# Reading the interface between a minibinder and a Nocardia polyketide cyclase

The binder covers a surface of the Nocardia polyketide cyclase where a helix lies beside loops and short stretches of strand. Leucines and a methionine make much of this patch hydrophobic, while lysines and an arginine add positive charge.

Target sequence: MGTIALTKHLSSTPHAVFDTIIDPATWEHWFSIHRCFVGVPPQRLAEDSVLTSKVALLGMTNEIEWTVTAAERSSRIALLGRGKAGVRCEFTYLMRDSGGGTELAAGGDFSGPLITGLLARALEKQGRDQLGATLDLLAAHVADAGPPR

Starting minibinder sequence: SIDVRNVVRLVGEHFRQLAKDLKKAKTDDEKEDLVLKFTSNVDKLIVKYPSVSDDVYNGLLYGTFLYVKAVLN

Predicted complex (target, then binder):
Amino acid sequence: MGTIALTKHLSSTPHAVFDTIIDPATWEHWFSIHRCFVGVPPQRLAEDSVLTSKVALLGMTNEIEWTVTAAERSSRIALLGRGKAGVRCEFTYLMRDSGGGTELAAGGDFSGPLITGLLARALEKQGRDQLGATLDLLAAHVADAGPPR
Amino acid sequence: SIDVRNVVRLVGEHFRQLAKDLKKAKTDDEKEDLVLKFTSNVDKLIVKYPSVSDDVYNGLLYGTFLYVKAVLN
Repeated sequence: MGTIALTKHLSSTPHAVFDTIIDPATWEHWFSIHRCFVGVPPQRLAEDSVLTSKVALLGMTNEIEWTVTAAERSSRIALLGRGKAGVRCEFTYLMRDSGGGTELAAGGDFSGPLITGLLARALEKQGRDQLGATLDLLAAHVADAGPPR
Repeated sequence: SIDVRNVVRLVGEHFRQLAKDLKKAKTDDEKEDLVLKFTSNVDKLIVKYPSVSDDVYNGLLYGTFLYVKAVLN
């Protein structure tokens, strides 16, 4: 099992950050490991929404079926993911109002038959780098987009 | 296809080098960096041979990672 977590301050409001994350059409602009959706995702995510993202890490691609387990407006988004080769992951975005902007805490856990020992460590290292890139791109995307749509 | 055969051969070369280097490595940090180097080299092949399907790359990588799990951790 592997674990990653990062915190970033964003200049945008929690409402704007939340509205971006629950809009699958934006994911191609900020979710760095996301390649494409399989099928047609919902236009907006809510609790129990399901969508499948083809992601890439360690040179491997996988189709992760995400189920939204929580979508608490401007505060928390939680997802449970299942992929091929027994991959399971849980991911959470927590948003708190901070100095007129957002303190965003993002992180999660991932497991699977191959995700042990050395491979778990390598996946955490690349995954942490990609989470950092994702949060940077998210911050830039939300700052460039006007008011929430 | 010729591209599939090239990818299989080149990934195999990178795998054999990874296996050799992992046996010499002394620390977990060294081993992690070797695995990341291997995956970086495969990423370069994906760019060079984009017509080769993800299934081919995933199969080769899955086999490599089974080896890494079974032999070292």

The binder meets this surface with its second and third helices. All structures and binding outcomes here are computed, and none is measured. Each trial makes one replacement in the working design, meaning the best design so far, and is compared with it.

## 1. L66V

Binder L66, in helix 3, rests against target L114. To start with a basic question, what does L66V do to predicted affinity?

Prediction: It leaves it about the same, and L66 stays. The shorter valine only grazes L114, which suggests that this contact contributes little.

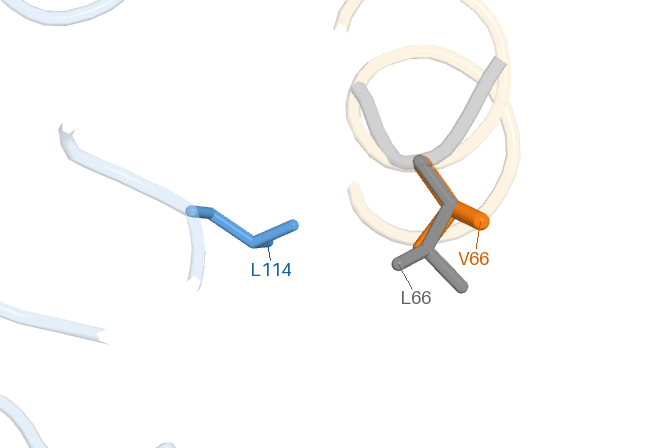
L66V beside target L114, with the old side chain in gray, the new one in orange and the target in blue. The close-ups each come from a single predicted structure, whose polar contacts are dashed; some don't hold up in repeat predictions, and the text doesn't count them.

## 2. T39F

Binder T39, in helix 2, sits against target L58. Would T39F be expected to disrupt binding?

Prediction: Yes, binding is weaker, so T39 stays. The variant has no reliably modelled position on the target. The ring may be too large for the space that threonine occupies.

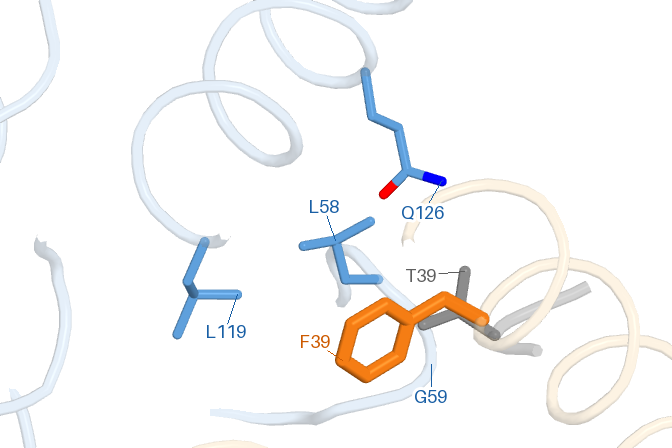
T39F with target L58, G59, L119 and Q126.

## 3. N73W

N73, at the binder's C-terminus, lightly brushes target T116, G117 and L118. Is N73W harmful or helpful?

Prediction: Harmful, apparently, and it is set aside. The modelled complex is too uncertain to show new contacts, though tryptophan may be hard to accommodate beside this turn of the target.

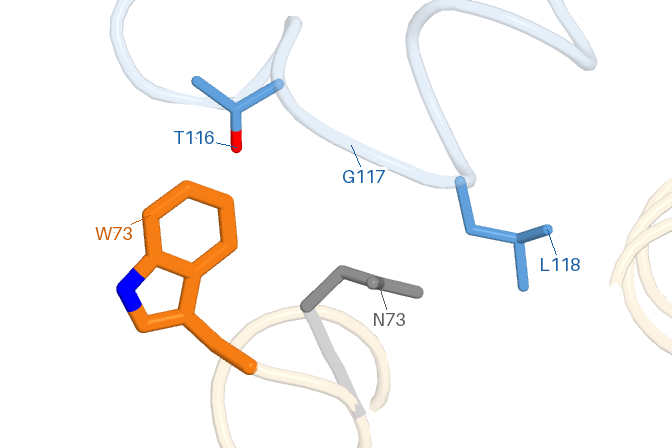
N73W with target T116, G117 and L118.

## 4. E32F

Binder E32, in helix 2, lies against L118 and R121 of the target helix. Is the E32F variant predicted to bind less well than the working design?

Prediction: Yes, far less well, and it is dropped. No dependable arrangement of the two proteins emerges. One possibility is that a rigid ring keeps the helices from settling together.

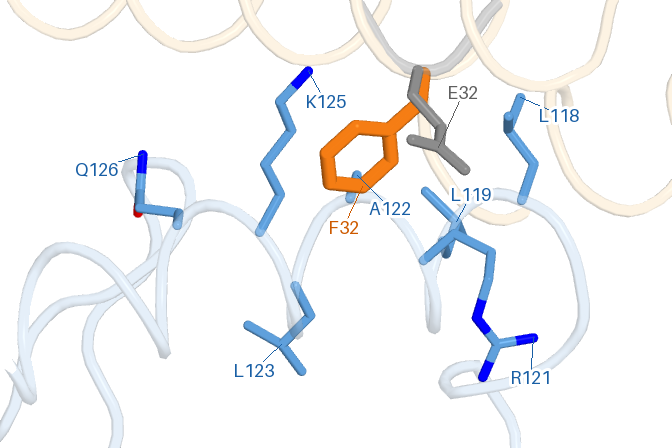
E32F laid onto the earlier design's pose, with target L118, R121, A122, K125 and their neighbours.

## 5. E32V

Binder position 32 therefore still holds glutamate, touching target L118 and R121. What does E32V do to the binder's computed affinity?

Prediction: It raises it greatly, and E32V enters the working design. Valine nestles against target R121 and A122. Given the phenylalanine result, the likely lesson is that this spot suits a side chain that is both nonpolar and compact.

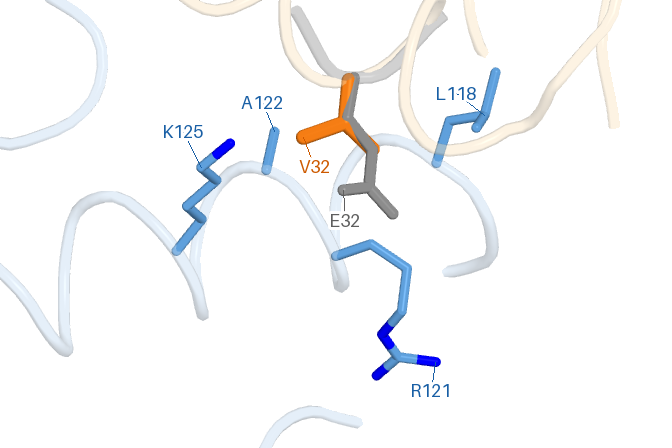
E32V with target L118, R121, A122 and K125.

## 6. L61Q

Binder L61, in helix 3, covers target G59 and M60. Put simply, what does L61Q do to predicted affinity?

Prediction: It reduces it sharply, so leucine stays. Glutamine keeps both contacts and even adds a hydrogen bond to the backbone of target L58. That bond probably cannot repay the cost of moving a polar amide out of water and against methionine.

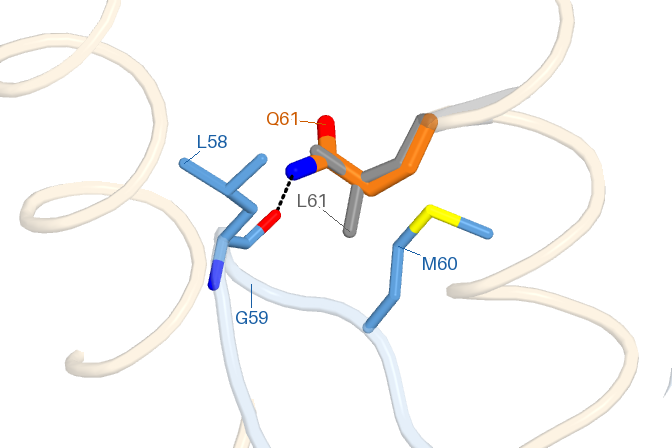
L61Q with target L58, G59 and M60.

## 7. D54E

Binder D54, in helix 3, forms a salt bridge with target K54 and touches target T61. Would D54E disrupt modelled binding?

Prediction: No, binding looks undisturbed, and the working design keeps D54. Glutamate makes the same two contacts, so the charge pair seems to tolerate an extra carbon of reach.

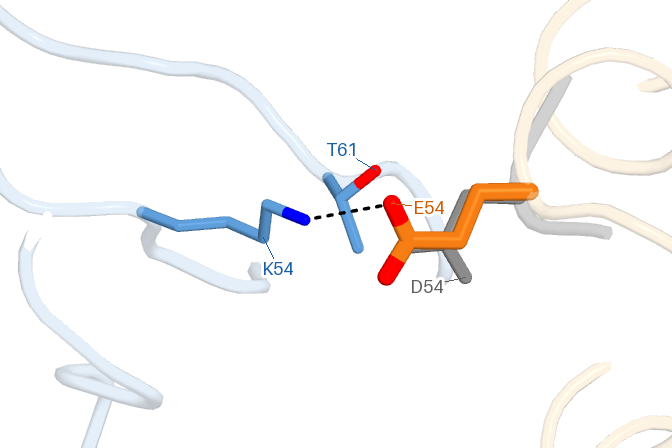
D54E with target K54 and T61.

## 8. Y62R

Binder Y62, in helix 3, leans on target L114. Does Y62R harm or help?

Prediction: Neither, apparently, and Y62 remains. Arginine makes only glancing contact with target M60 and L114, implying that the interface does not depend on an aromatic ring here.

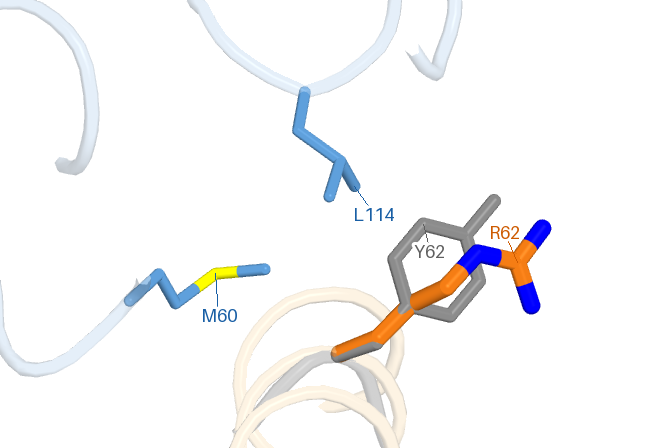
Y62R with target M60 and L114.

## 9. L61V

Binder L61 still lies over target G59 and M60. Is the L61V variant expected to bind less well than the working design?

Prediction: No, it binds better, and L61V is carried forward. Valine keeps the M60 contact and loses the one with G59. The contacts alone do not explain the gain, but a smaller side chain that remains hydrophobic may fit more easily.

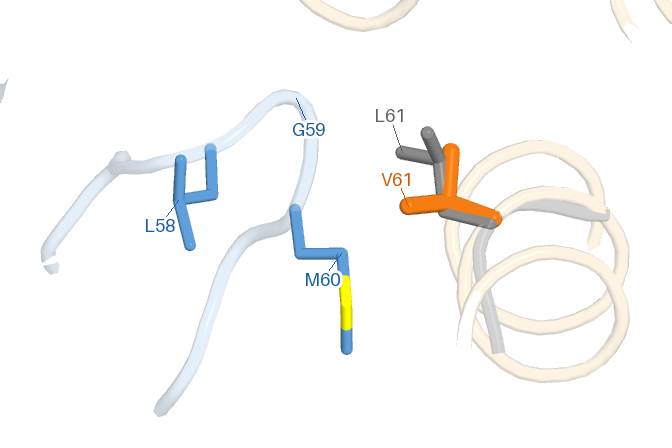
L61V with target L58, G59 and M60.

## 10. F65M

Binder F65, in helix 3, reaches target L58, M60 and L119. What does F65M do to the binder's predicted affinity?

Prediction: Nothing meaningful; affinity holds steady, and F65 stays. Methionine touches target L114 and L119, while binder V61 picks up target G59. One set of nonpolar contacts appears to substitute for another.

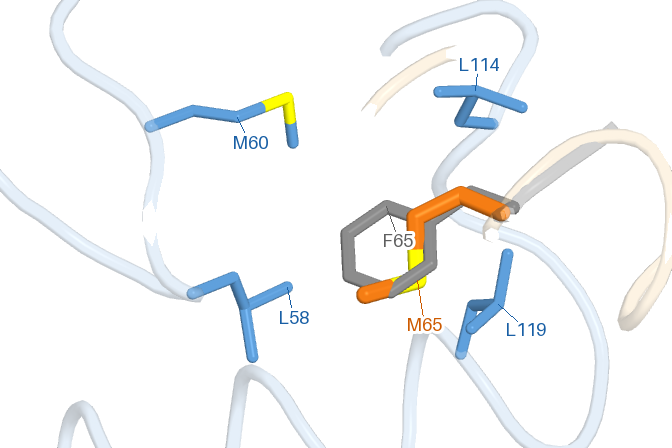
F65M with target L58, M60, L114 and L119.

## 11. V32Y

In the working design, binder V32 is tucked against target L118, R121 and A122. In plain terms, what does V32Y do to computed affinity?

Prediction: It reduces it severely, and valine is retained. The variant cannot be placed on the target with confidence. As with phenylalanine, aromatic bulk is the likely problem.

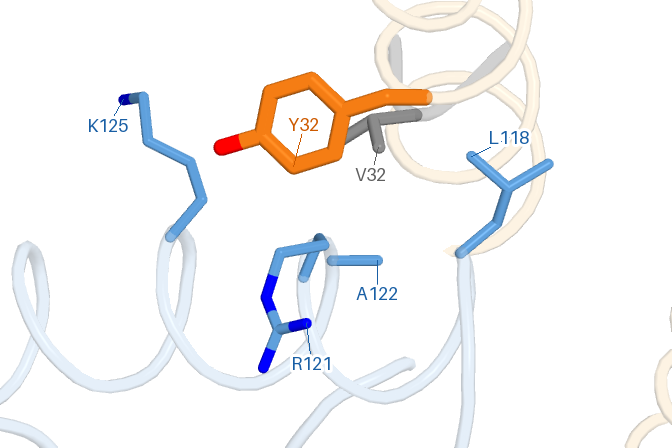
V32Y with target L118, R121, A122 and K125.

## 12. L72D

L72, in the binder's C-terminal loop, just skims target L118. Would L72D be expected to disrupt binding?

Prediction: No, it enhances binding, and L72D joins the working design. Aspartate rests against L118 and hydrogen-bonds to its backbone, while binder K69 gains contact with target L114. L118 lies at the start of a helix, where backbone NH groups often lack partners, so the carboxylate plausibly acts as a cap.

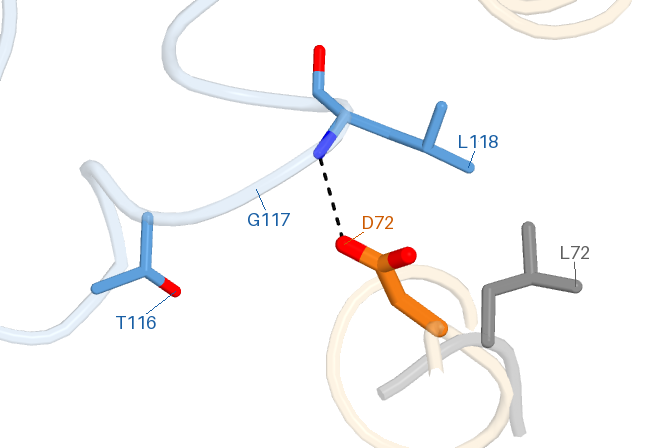
L72D with target T116, G117 and L118.

## 13. V32Y

With D72 now in the binder, V32 contacts target R121 and A122. In this setting, is the V32Y variant predicted to bind less well than the working design?

Prediction: Yes, far less well, so V32 stays. Tyrosine touches target L118, R121 and K125 but loses A122. Binder V35 and V68 gain contact with L118, binder L36 reaches target Q126, and binder D28 lets go of L118. The ring seems to force a shift that the added contacts cannot compensate for.

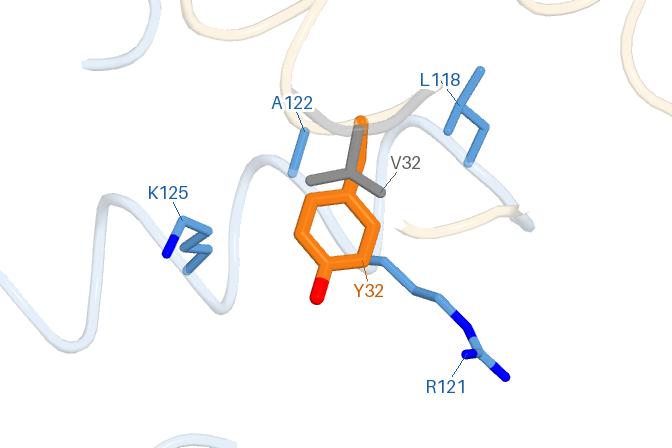
V32Y with target L118, R121, A122 and K125.

## 14. I2V

Binder I2, in helix 1, has no consistent contact with the target. What does I2V do to the binder's modelled affinity?

Prediction: Nothing of note, and I2 is kept. Valine makes no lasting contact either, which probably explains the result. A salt bridge appears elsewhere, between binder D29 and target R121, without evident benefit.

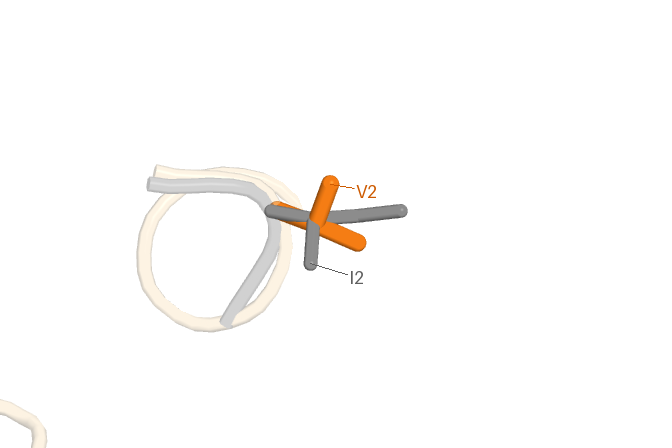
I2V, with no target residue close enough to be drawn.

## 15. I46K

Binder I46, in helix 2, only just reaches target G59. What, quite simply, does I46K do to predicted affinity?

Prediction: It leaves it essentially alone, so I46 remains. Lysine hydrogen-bonds to the G59 backbone, and binder V61 also comes against G59. The new bond may merely replace one that water would make.

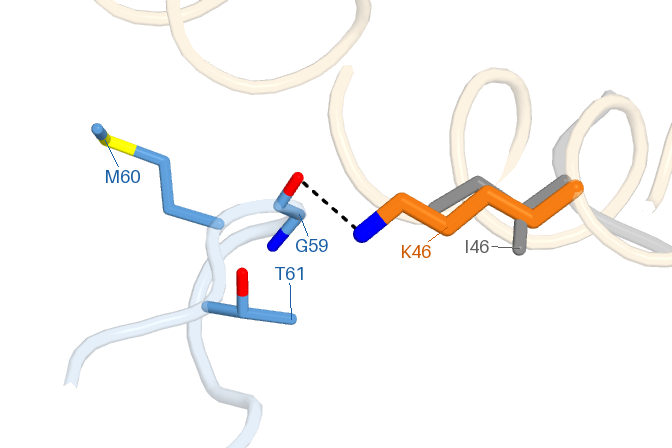
I46K with target G59, M60 and T61.

## 16. V42Y

Binder V42, in helix 2, also has a faint contact with target G59. Would V42Y disrupt computed binding?

Prediction: Yes, binding suffers, and V42 stays. Both the tyrosine and binder V61 now press against G59. The ring may crowd this target loop or disturb the packing of the binder's own helices.

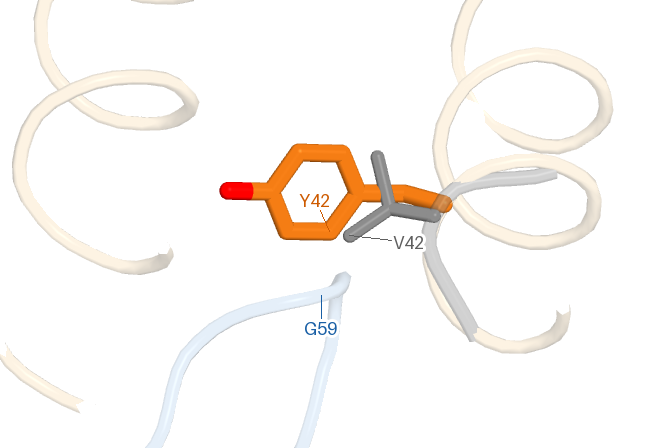
V42Y with target G59.

## 17. D28I

Binder D28, in helix 2, lies against target L118. Is D28I harmful or helpful?

Prediction: Neither, it seems, and D28 is retained. Isoleucine touches target L118 and R121, binder V32 adds contacts with target L118 and K125, and binder V35 adds one with L118. The contacts do not explain why this extra packing brings no gain.

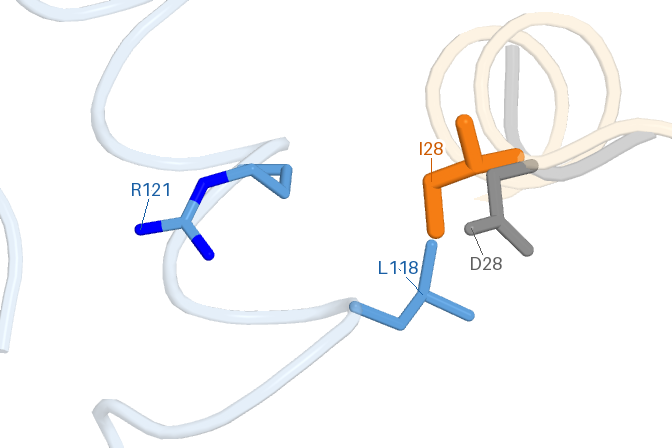
D28I with target L118 and R121.

## The resulting design

The best design overall carries E32V, L61V and L72D. It is predicted to bind far better than the starting design, and its interface is modelled with confidence.

Final sequence: SIDVRNVVRLVGEHFRQLAKDLKKAKTDDEKVDLVLKFTSNVDKLIVKYPSVSDDVYNGLVYGTFLYVKAVDN

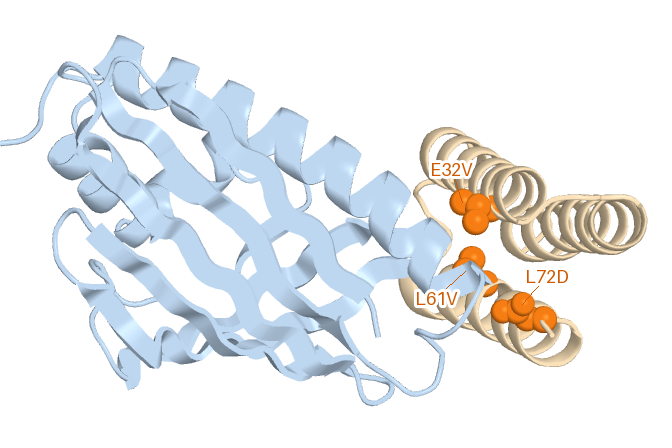
The whole final complex, with the target in pale blue, the binder in pale orange and the side chains that differ from the start as orange spheres.

## What this target wants from a binder

The predictions favor compact hydrophobic side chains at two binder positions: valine at 32, against target R121 and A122, and valine at 61, against target M60. They also favor aspartate over leucine at binder position 72, where it can hydrogen-bond to the backbone of target L118.

Around these, binder T39, F65 and V68 cover the hydrophobic patch formed by target L58, M60 and L119, and methionine serves about as well at 65. Binder D54 pairs with target K54, as can glutamate. Binder K31, V35 and L36 line the target helix, binder D33 pairs with target K125, and binder N58 hydrogen-bonds to target T61, although no trial tests these residues.

The predictions disfavor aromatic bulk at binder positions 39, 42, 73 and especially 32, as well as polar glutamine at 61. Several variants add contacts or hydrogen bonds without improving, so judge a replacement first by whether its size and polarity suit the surface it faces.